Target, Lsr2 protein: MSDPGDERELAEAVEALKAAEERVAAALRAFLARDPVTGRPVHGRIGRAADITGWGQQRVKETVTPELAERRRAQRDDGKEGRR
Starting design, a 77-residue binder: SLEGGTVAERMRRIITHATRMGDRLRNTANRAAAARANGGEDDDLPPGTRPSEPFIRTLAEIARDYYAIARRLRRSL

Here is the predicted structure of the unmutated complex.
Amino acid sequence: MSDPGDERELAEAVEALKAAEERVAAALRAFLARDPVTGRPVHGRIGRAADITGWGQQRVKETVTPELAERRRAQRDDGKEGRR
Amino acid sequence: SLEGGTVAERMRRIITHATRMGDRLRNTANRAAAARANGGEDDDLPPGTRPSEPFIRTLAEIARDYYAIARRLRRSL
């Protein structure tokens, strides 16, 4: 049974989930801070971050490397294919 | 995966997801804290191989946020 109170609770939970995921992302960025010499995350930490979150490695990489996420969005928009 | 279905079905999926995330983050923080306590100094580890104490604390805090979401939704069901 659905009533207006349940819909409000659902919407608030969705917003709280977004906030919690943003906090996870911020923590991952700090944890995966790039080695200034190599410009890459410290070896092995991508896999550990994926294990911690249950996210796929692609999502972890895009979370901590915003320019990678932007390149993939641009490629998707240009080609209108990129699934599979 | 958290979209679609009735309001109740979506709430149940959020409860499951938030509980899982809470468990993952809490378990990771607990294992890291135990390893620091058993292994002594994390400063002796190669750079980047062990989470810092502030990072561990942050994971535990976020886990509590996820659990709070699940608890609140359970009361609505």
């Amino acid at each position: 049974m659905s009533d207006p109170g349940d819909e409000r609770e659902l919407a608030e939970a969705v917003e709280a989930l977004k906030a919690a995921e943003e906090r996870v992302a911020a923590a991952l960025r700090a944890f995966l801070a790039r080695d200034p010499v190599t410009g890459r995350p410290v070896h092995g930490r991508i896999g550990r971050a994926a294990d911690i979150t249950g996210w796929g490695q692609q999502r972890v990489k895009e979370t901590v490397t915003p320019e990678l996420a932007e390149r993939r969005r641009a490629q998707r928009d240009d080609g209108k294919e990129g699934r599979r | 995966s958290l979209e679609g279905g009735t309001v109740a079905e979506r709430m149940r999926r959020i409860i499951t997801h938030a509980t899982r995330m809470g468990d993952r983050l809490r378990n990771t923080a607990n294992r890291a804290a135990a390893a620091r306590a058993n292994g002594g100094e994390d400063d002796d580890l190669p750079p980047g191989t062990r989470p810092s104490e502030p990072f561990i604390r942050t994971l535990a805090e976020i886990a509590r946020d996820y659990y709070a979401i699940a608890r609140r939704l359970r009361r609505s069901l």
Every structure and every change in binding described here comes from a structure prediction model's own rating of each variant's interface; nothing has been measured.

Problem: The first design combines three substitutions: M11F and R24P in the binder's helix 1, and I69D in its helix 2. M11 lies against the target's D6, E9 and L10, R24 against its G54, and I69 against its A16 and L17. What happens to binding?

Solution: The design is predicted to bind much worse, and the current lead, still the starting design, stays. The model settles on no reliable pose, so there are no new contacts to read. One likely factor is D69, which puts a negative charge where a nonpolar side chain met A16 and L17, but the three changes cannot be separated.

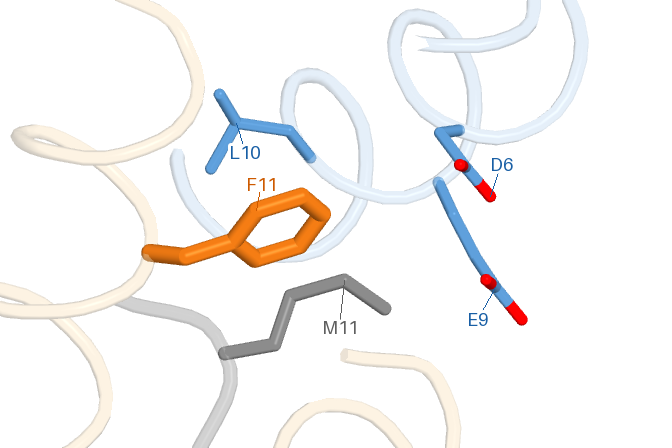
Close-up of M11F, with the old side chain in gray, the new one in orange and the target's D6, E9 and L10 in blue. These views use one predicted model apiece and draw its polar contacts as dashes; some don't hold up in repeat predictions, and the text doesn't count them.

Problem: The next design carries R10F and R24A in helix 1 and Y66W in helix 2. In the lead, R10 rests on the target's L10, R24 on G54, and Y66 on L17 and A20. Can larger aromatics and a lost arginine be accommodated?

Solution: This one is predicted to bind far more weakly, so the lead is unchanged. Again the pose is too uncertain to show what the new residues touch. Tryptophan may be too bulky for the place Y66 occupies, though either of the other substitutions could share the blame.

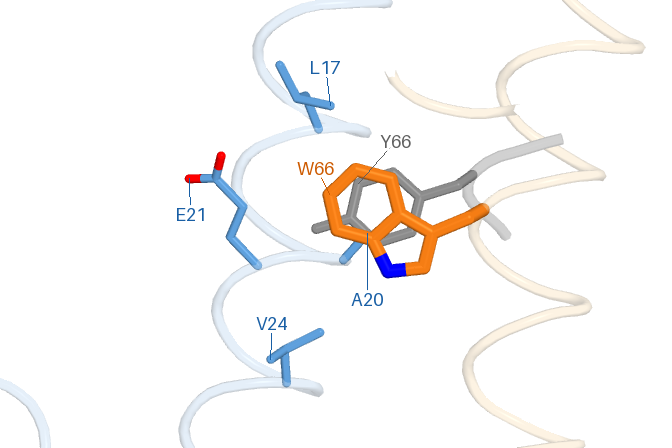
Close-up of Y66W beside the target's L17, A20, E21 and V24.

Problem: Now H17Y in helix 1 is paired with Y66Q in helix 2. H17 sits against the target's L17, and Y66 covers L17 and A20. Does the pair help or hurt?

Solution: The pair is predicted to bind worse, and the lead holds. Y17 still rests on L17 and adds a hydrogen bond to the target's E21, while Q66 only grazes L17 and A20. The probable reason is that glutamine, polar and without a ring, covers those nonpolar residues poorly.

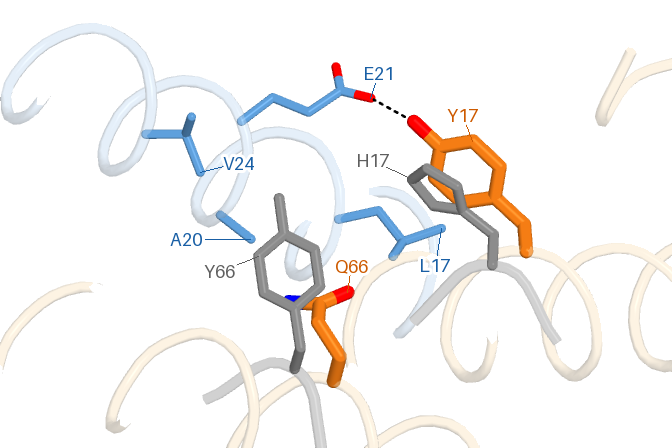
Close-up of Y66Q and H17Y beside the target's L17, A20, E21 and V24.

Problem: Three substitutions come together: R24H in helix 1, R50W in the loop between the helices, and L73H in helix 2. R24 touches the target's G54, R50 has no lasting contact, and L73 lies against E9 and A13. How does the design compare?

Solution: It is predicted to bind about as tightly as the lead, which therefore stays. H73 hydrogen-bonds to E9 and also touches E12 and A13, but the binder's R72 loses its salt bridge with E9. H24 and W50 make only faint contacts. The gain and loss around E9 may roughly cancel.

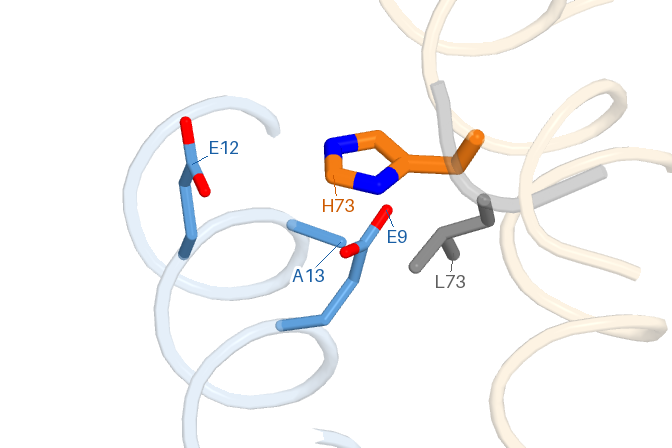
Close-up of L73H beside the target's E9, E12 and A13.

Problem: This design changes M21L and L25V in helix 1 and S76Q near the end of helix 2. M21 sits on the target's T53, L25 lightly brushes V24 and I52, and S76 rests on E9. What do these modest swaps do?

Solution: Predicted binding is essentially unchanged, and the lead remains. Q76 keeps its place on E9 and gains a hydrogen bond to D6, plausibly because glutamine is longer than serine. L21 and V25 have only slight contact, and R24 lets go of G54, which may offset the gain.

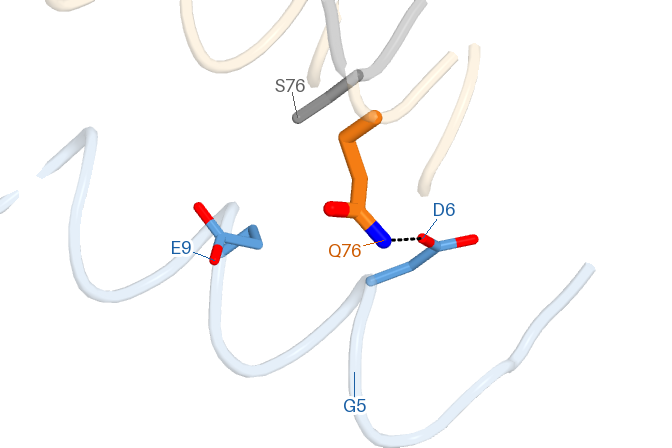
Close-up of S76Q beside the target's G5, D6 and E9.

Problem: Two helix 1 residues change, M11Q and R24T. M11 lies against the target's D6, E9 and L10, and R24 against G54. Can polar side chains stand in for them?

Solution: The design is predicted to bind about equally well, so nothing is carried forward. Q11 still touches L10, and its side chain hydrogen-bonds to the backbone of D6; T24 has no lasting contact. The new hydrogen bond probably makes up for some of the nonpolar contact that methionine provided.

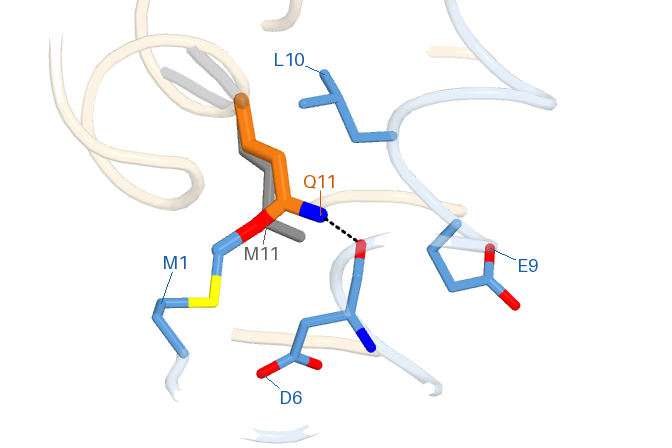
Close-up of M11Q, the old binder laid onto the new pose, with the target's M1, D6, E9 and L10.

Problem: Here M11H and A18L in helix 1 join F55L at the start of helix 2. M11 contacts the target's D6, E9 and L10, A18 just reaches L17, and F55 covers A27 and F31. Does the interface survive?

Solution: The design is predicted to bind much more weakly, and the lead stays. No trustworthy pose emerges, so the new contacts are unknown. Leucine is bulkier than alanine, and crowding at position 18 is one possible cause, but nothing here isolates it.

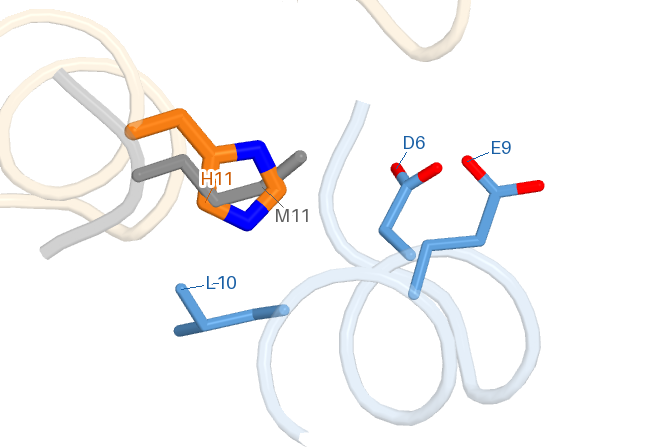
Close-up of M11H beside the target's D6, E9 and L10.

Problem: Both substitutions are in helix 2: F55G and R72Q. F55 rests on the target's A27 and F31, and R72 forms salt bridges with E9 and E12. How much do these contacts matter?

Solution: Predicted binding barely moves, so the lead is kept. G55 touches nothing steadily, while Q72 holds E9 by a hydrogen bond. In the loop, P46 now meets the target's R45, though G48 loses its backbone hydrogen bond to that residue. Glutamine, uncharged but polar, may keep enough of the link to E9.

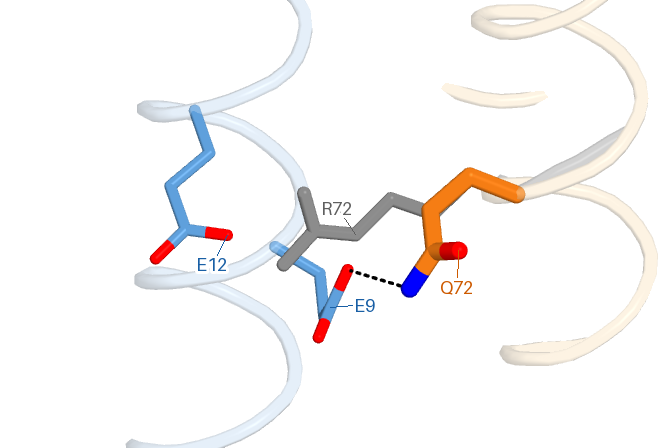
Close-up of R72Q beside the target's E9 and E12.

Problem: M21I in helix 1 is combined with E61S in helix 2. M21 sits on the target's T53, and E61 has a salt bridge with R23. Is the full negative charge needed?

Solution: The design is predicted to bind no differently, to any clear degree, and the lead stands. I21 only skims T53, and S61 replaces the salt bridge with a hydrogen bond to R23. The binder's D65 also forms a salt bridge with R23 in the lead, which may be why the change is tolerated.

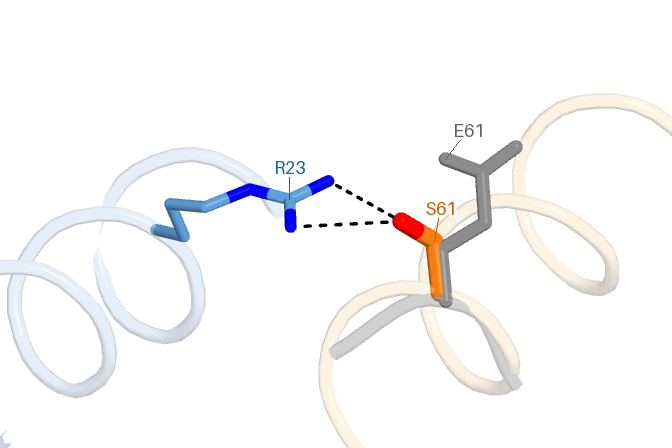
Close-up of E61S beside the target's R23.

Problem: Two conservative changes fall in helix 1, V7I and R24K. V7 lies against the target's S2, D6 and L10, and R24 against G54. Does a slightly larger side chain at position 7 gain anything?

Solution: The answer is a predicted tie, so neither change is kept. I7 holds on to D6 and L10 and exchanges S2 for E7, while K24 makes only passing contact with I52, T53 and G54. Valine and isoleucine are both nonpolar and similar in shape, which probably explains the small effect.

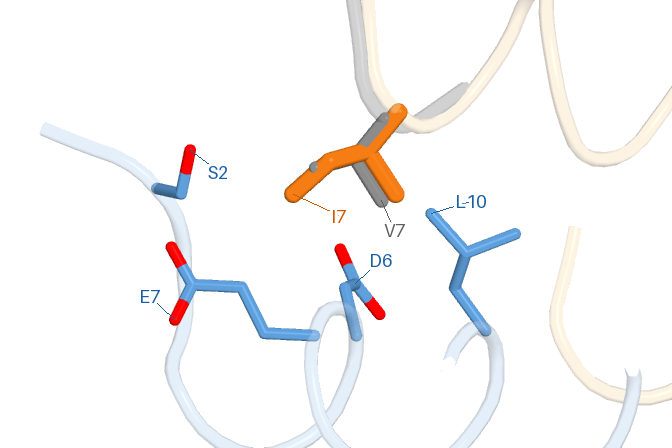
Close-up of V7I beside the target's S2, D6, E7 and L10.

Problem: A18P in helix 1 is tried with I62L in helix 2. A18 only brushes the target's L17, whereas I62 sits firmly on R23 and V24. Which matters more, the contacts or the helix?

Solution: The design is predicted to bind worse, leaving the lead in place. L62 keeps both of I62's contacts, and P18 still brushes L17, but V7 loses D6 and L10, and R10 loses L10. Proline tends to disturb helices, so it may have shifted helix 1, although I62L is not cleared.

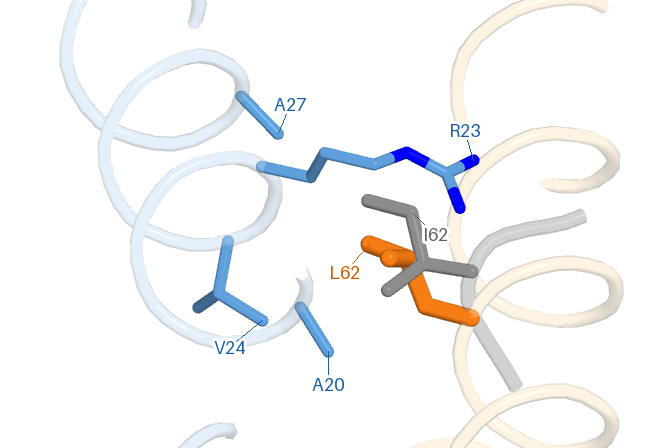
Close-up of I62L beside the target's A20, R23, V24 and A27.

Problem: Neighbors in helix 1 change together, R10L and M11W. R10 rests on the target's L10, and M11 on D6, E9 and L10. Can two nonpolar side chains hold this end of the interface?

Solution: They are predicted to hold it about as tightly as before, so the lead does not change. L10 of the binder still meets L10 of the target, and W11 touches the same three residues M11 did. V7, however, loses D6 and L10. Tryptophan, large and nonpolar, seems able to stand in for methionine here.

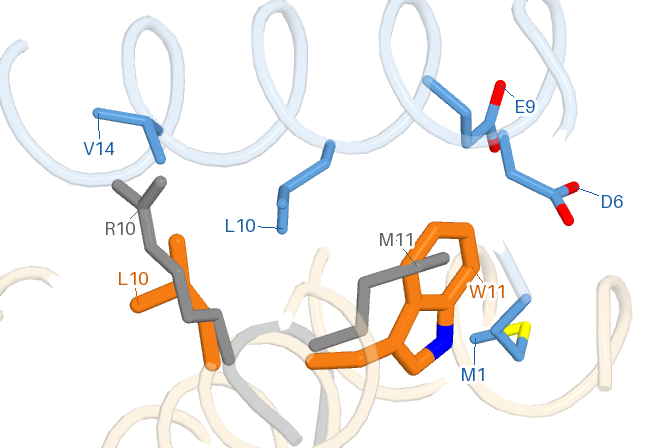
Close-up of M11W and R10L beside the target's M1, D6, E9, L10 and V14.

Problem: Two loop residues change, L2K near the start of the binder and L45I between the helices. L2 barely reaches the target's L17, and L45 has no steady contact. Can changes this far from the main interface matter?

Solution: The design is predicted to bind better and becomes the current lead, with K2 and I45 carried forward. Neither new residue has a lasting contact. The binder's H17 gains a hydrogen bond to the target's E21, but the contacts do not show how the substitutions would cause it.

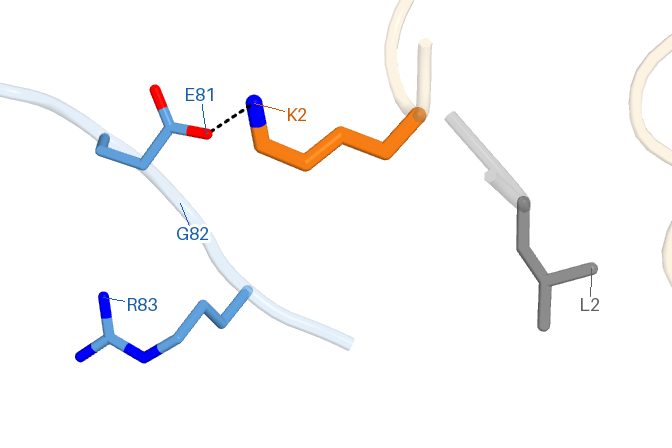
Close-up of L2K, the old binder laid onto the new pose, with the target's E81, G82 and R83.

Problem: On the new lead, I14M in helix 1 is joined by E61D and I62V in helix 2. I14 lightly touches the target's L10, V14 and L17, E61 has a salt bridge with R23, and I62 covers R23 and V24. Does more reach at position 14 pay off?

Solution: The design is predicted to bind more weakly, and the lead stays. M14 sits on L10, A13, V14 and L17, and V62 adds A20, but D61 only grazes R23 and H17 loses E21. Aspartate's shorter side chain may account for the weaker grip on R23, yet the contacts as a whole do not explain the result.

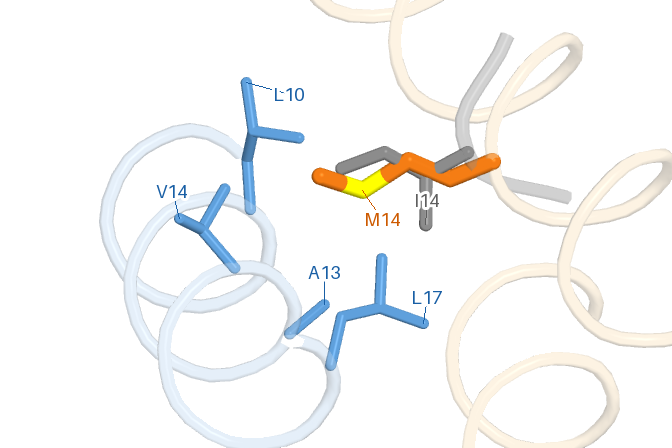
Close-up of I14M beside the target's L10, A13, V14 and L17.

Problem: G40D in the loop is paired with L73Y in helix 2. G40 touches nothing on the target, and L73 lies against A13. What does an aromatic ring do at position 73?

Solution: This design is predicted to bind more tightly and becomes the lead, so D40 and Y73 are carried forward. Y73 covers both E12 and A13, while D40 still has no contact. Tyrosine's larger side chain plausibly extends the contact, though G40D has not been ruled out as a contributor.

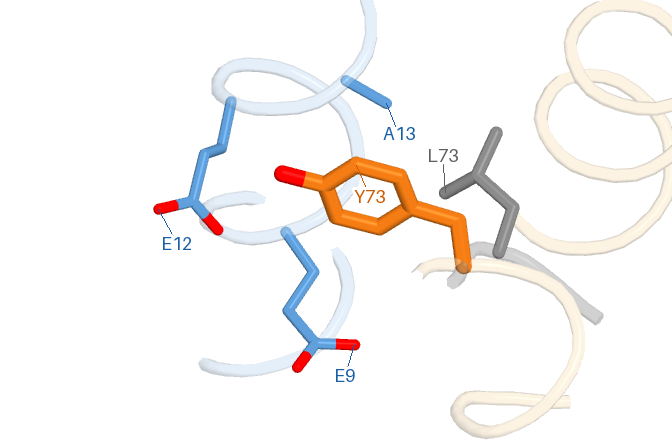
Close-up of L73Y beside the target's E9, E12 and A13.

Problem: I45D in the loop now comes with F55T in helix 2. I45 rests on the target's R48, and F55 on A27 and F31. Can charge replace nonpolar contact?

Solution: Predicted binding stays level, and so does the lead. D45 forms a salt bridge with R48, as opposite charges would suggest, while T55 has no steady contact and I69 loses L17. The gain at one site may be paid for at the others.

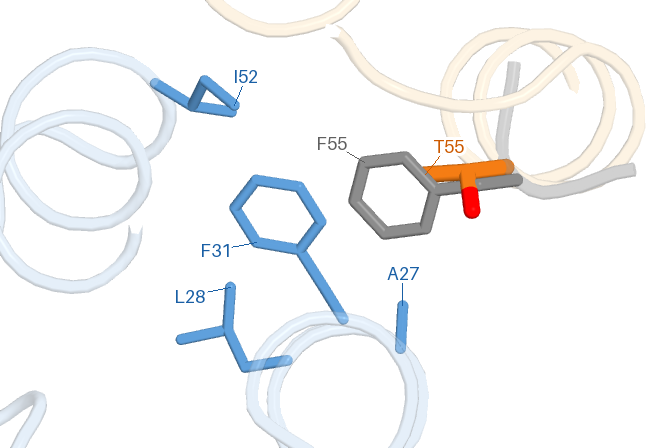
Close-up of F55T beside the target's A27, L28, F31 and I52.

Problem: Three substitutions arrive together: K2L and P51L in the loops, and F55M in helix 2. K2 is free of the target, P51 barely meets F31 and R48, and F55 covers A27 and F31. How does this rearranged edge perform?

Solution: It is predicted to bind better and becomes the lead, carrying L2, L51 and M55. L51 rests on F31, R48 and I52, M55 keeps A27 and F31, and T49 gains a backbone hydrogen bond to R48. Leucine's nonpolar side chain probably suits F31 and I52, but its share of the gain is not isolated.

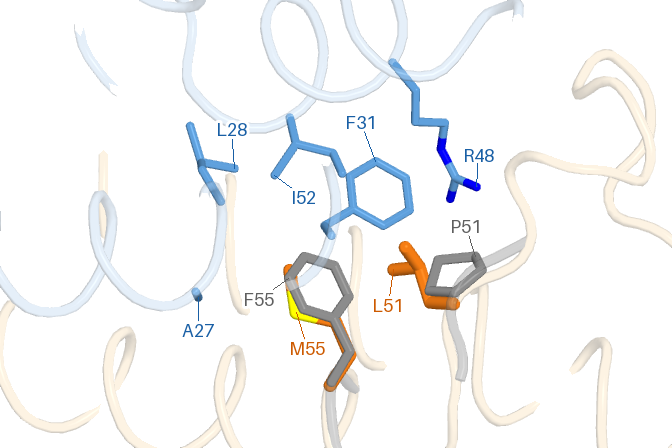
Close-up of F55M and P51L beside the target's A27, L28, F31, R48 and I52.

Problem: H17R in helix 1 is tried with R72N in helix 2. H17 sits on the target's L17, and R72 has a salt bridge with E9. Can one salt bridge be traded for another?

Solution: The trade is predicted to leave binding about where it was, and the lead stays. R17 remains on L17 and forms a salt bridge with E21, while N72 has no lasting contact. One charge pair gained and one lost would fit an even result.

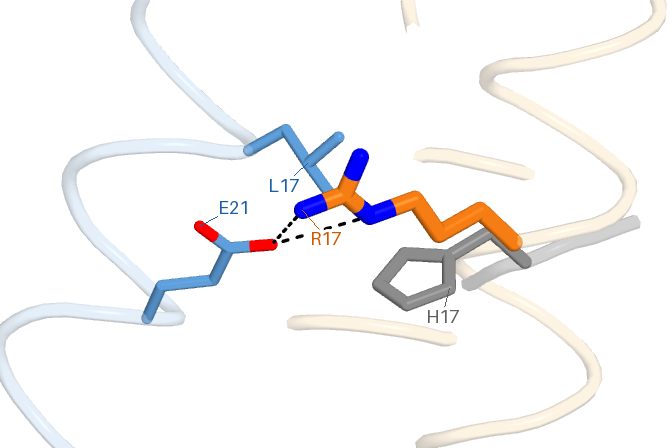
Close-up of H17R beside the target's L17 and E21.

Problem: The last design has M11L in helix 1 and I62Q and Y73K in helix 2. M11 contacts the target's E9, L10 and A13, I62 its R23 and V24, and Y73 its E12 and A13. Do these sites tolerate the new side chains?

Solution: The design is predicted to bind far worse, so the lead is final. With no dependable pose, the new contacts cannot be read. Two nonpolar or aromatic contacts in helix 2 give way to polar side chains, which may be costly, but the substitutions were not tested apart.

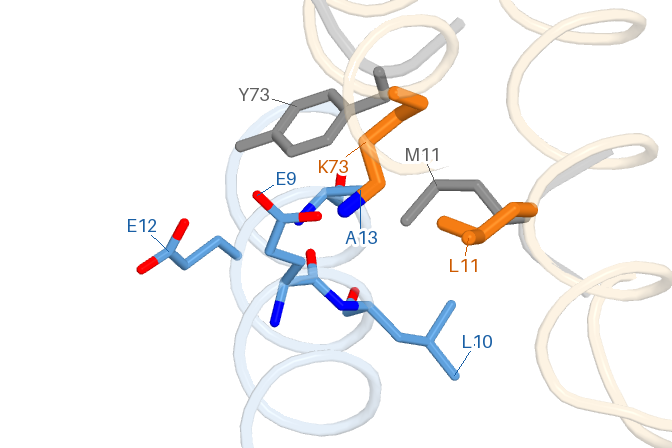
Close-up of Y73K and M11L, the variant laid onto the earlier design's pose, with the target's E9, L10, E12 and A13.

The best design overall is therefore the one that introduced L51 and M55. It differs from the start by G40D, L45I, P51L, F55M and L73Y, position 2 having returned to leucine, and is predicted to bind far better than the start.
Final design: SLEGGTVAERMRRIITHATRMGDRLRNTANRAAAARANGDEDDDIPPGTRLSEPMIRTLAEIARDYYAIARRYRRSL

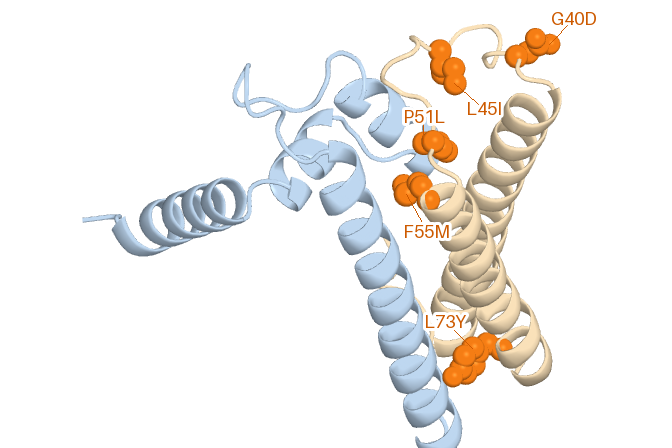
The whole final complex, target in pale blue and binder in pale orange, with the side chains that differ from the start as orange spheres.

What does this target want from a binder? The predictions favor two helices lying along its nonpolar strip of L10, A13, V14, L17, A20 and V24. From helix 1, V7, M11 and I14 supply nonpolar contact. From helix 2, Y66, I69 and I62 do the same, and every design that altered one of these three is predicted to bind worse, though always alongside other changes. An aromatic at 66 and nonpolar residues at 62 and 69 are the safer choice.

At position 73, tyrosine appears in a gain, histidine in a tie and lysine in a heavy loss, so a tyrosine over E12 and A13 is favored, with the same caution. In the loop, a nonpolar residue at 51 near F31 and I52 looks promising but unproven alone.

Charge belongs at the rim: acidic residues toward R23, R45 and R48, basic or polar ones toward E9 and E21. Single links there seem replaceable, since R72 and E61 each changed in designs that held level. Positions 21 and 24 also accept several side chains, and 11 accepts glutamine or tryptophan.

The predictions advise against proline within helix 1 and against charge facing A16 and L17, though neither was tested by itself.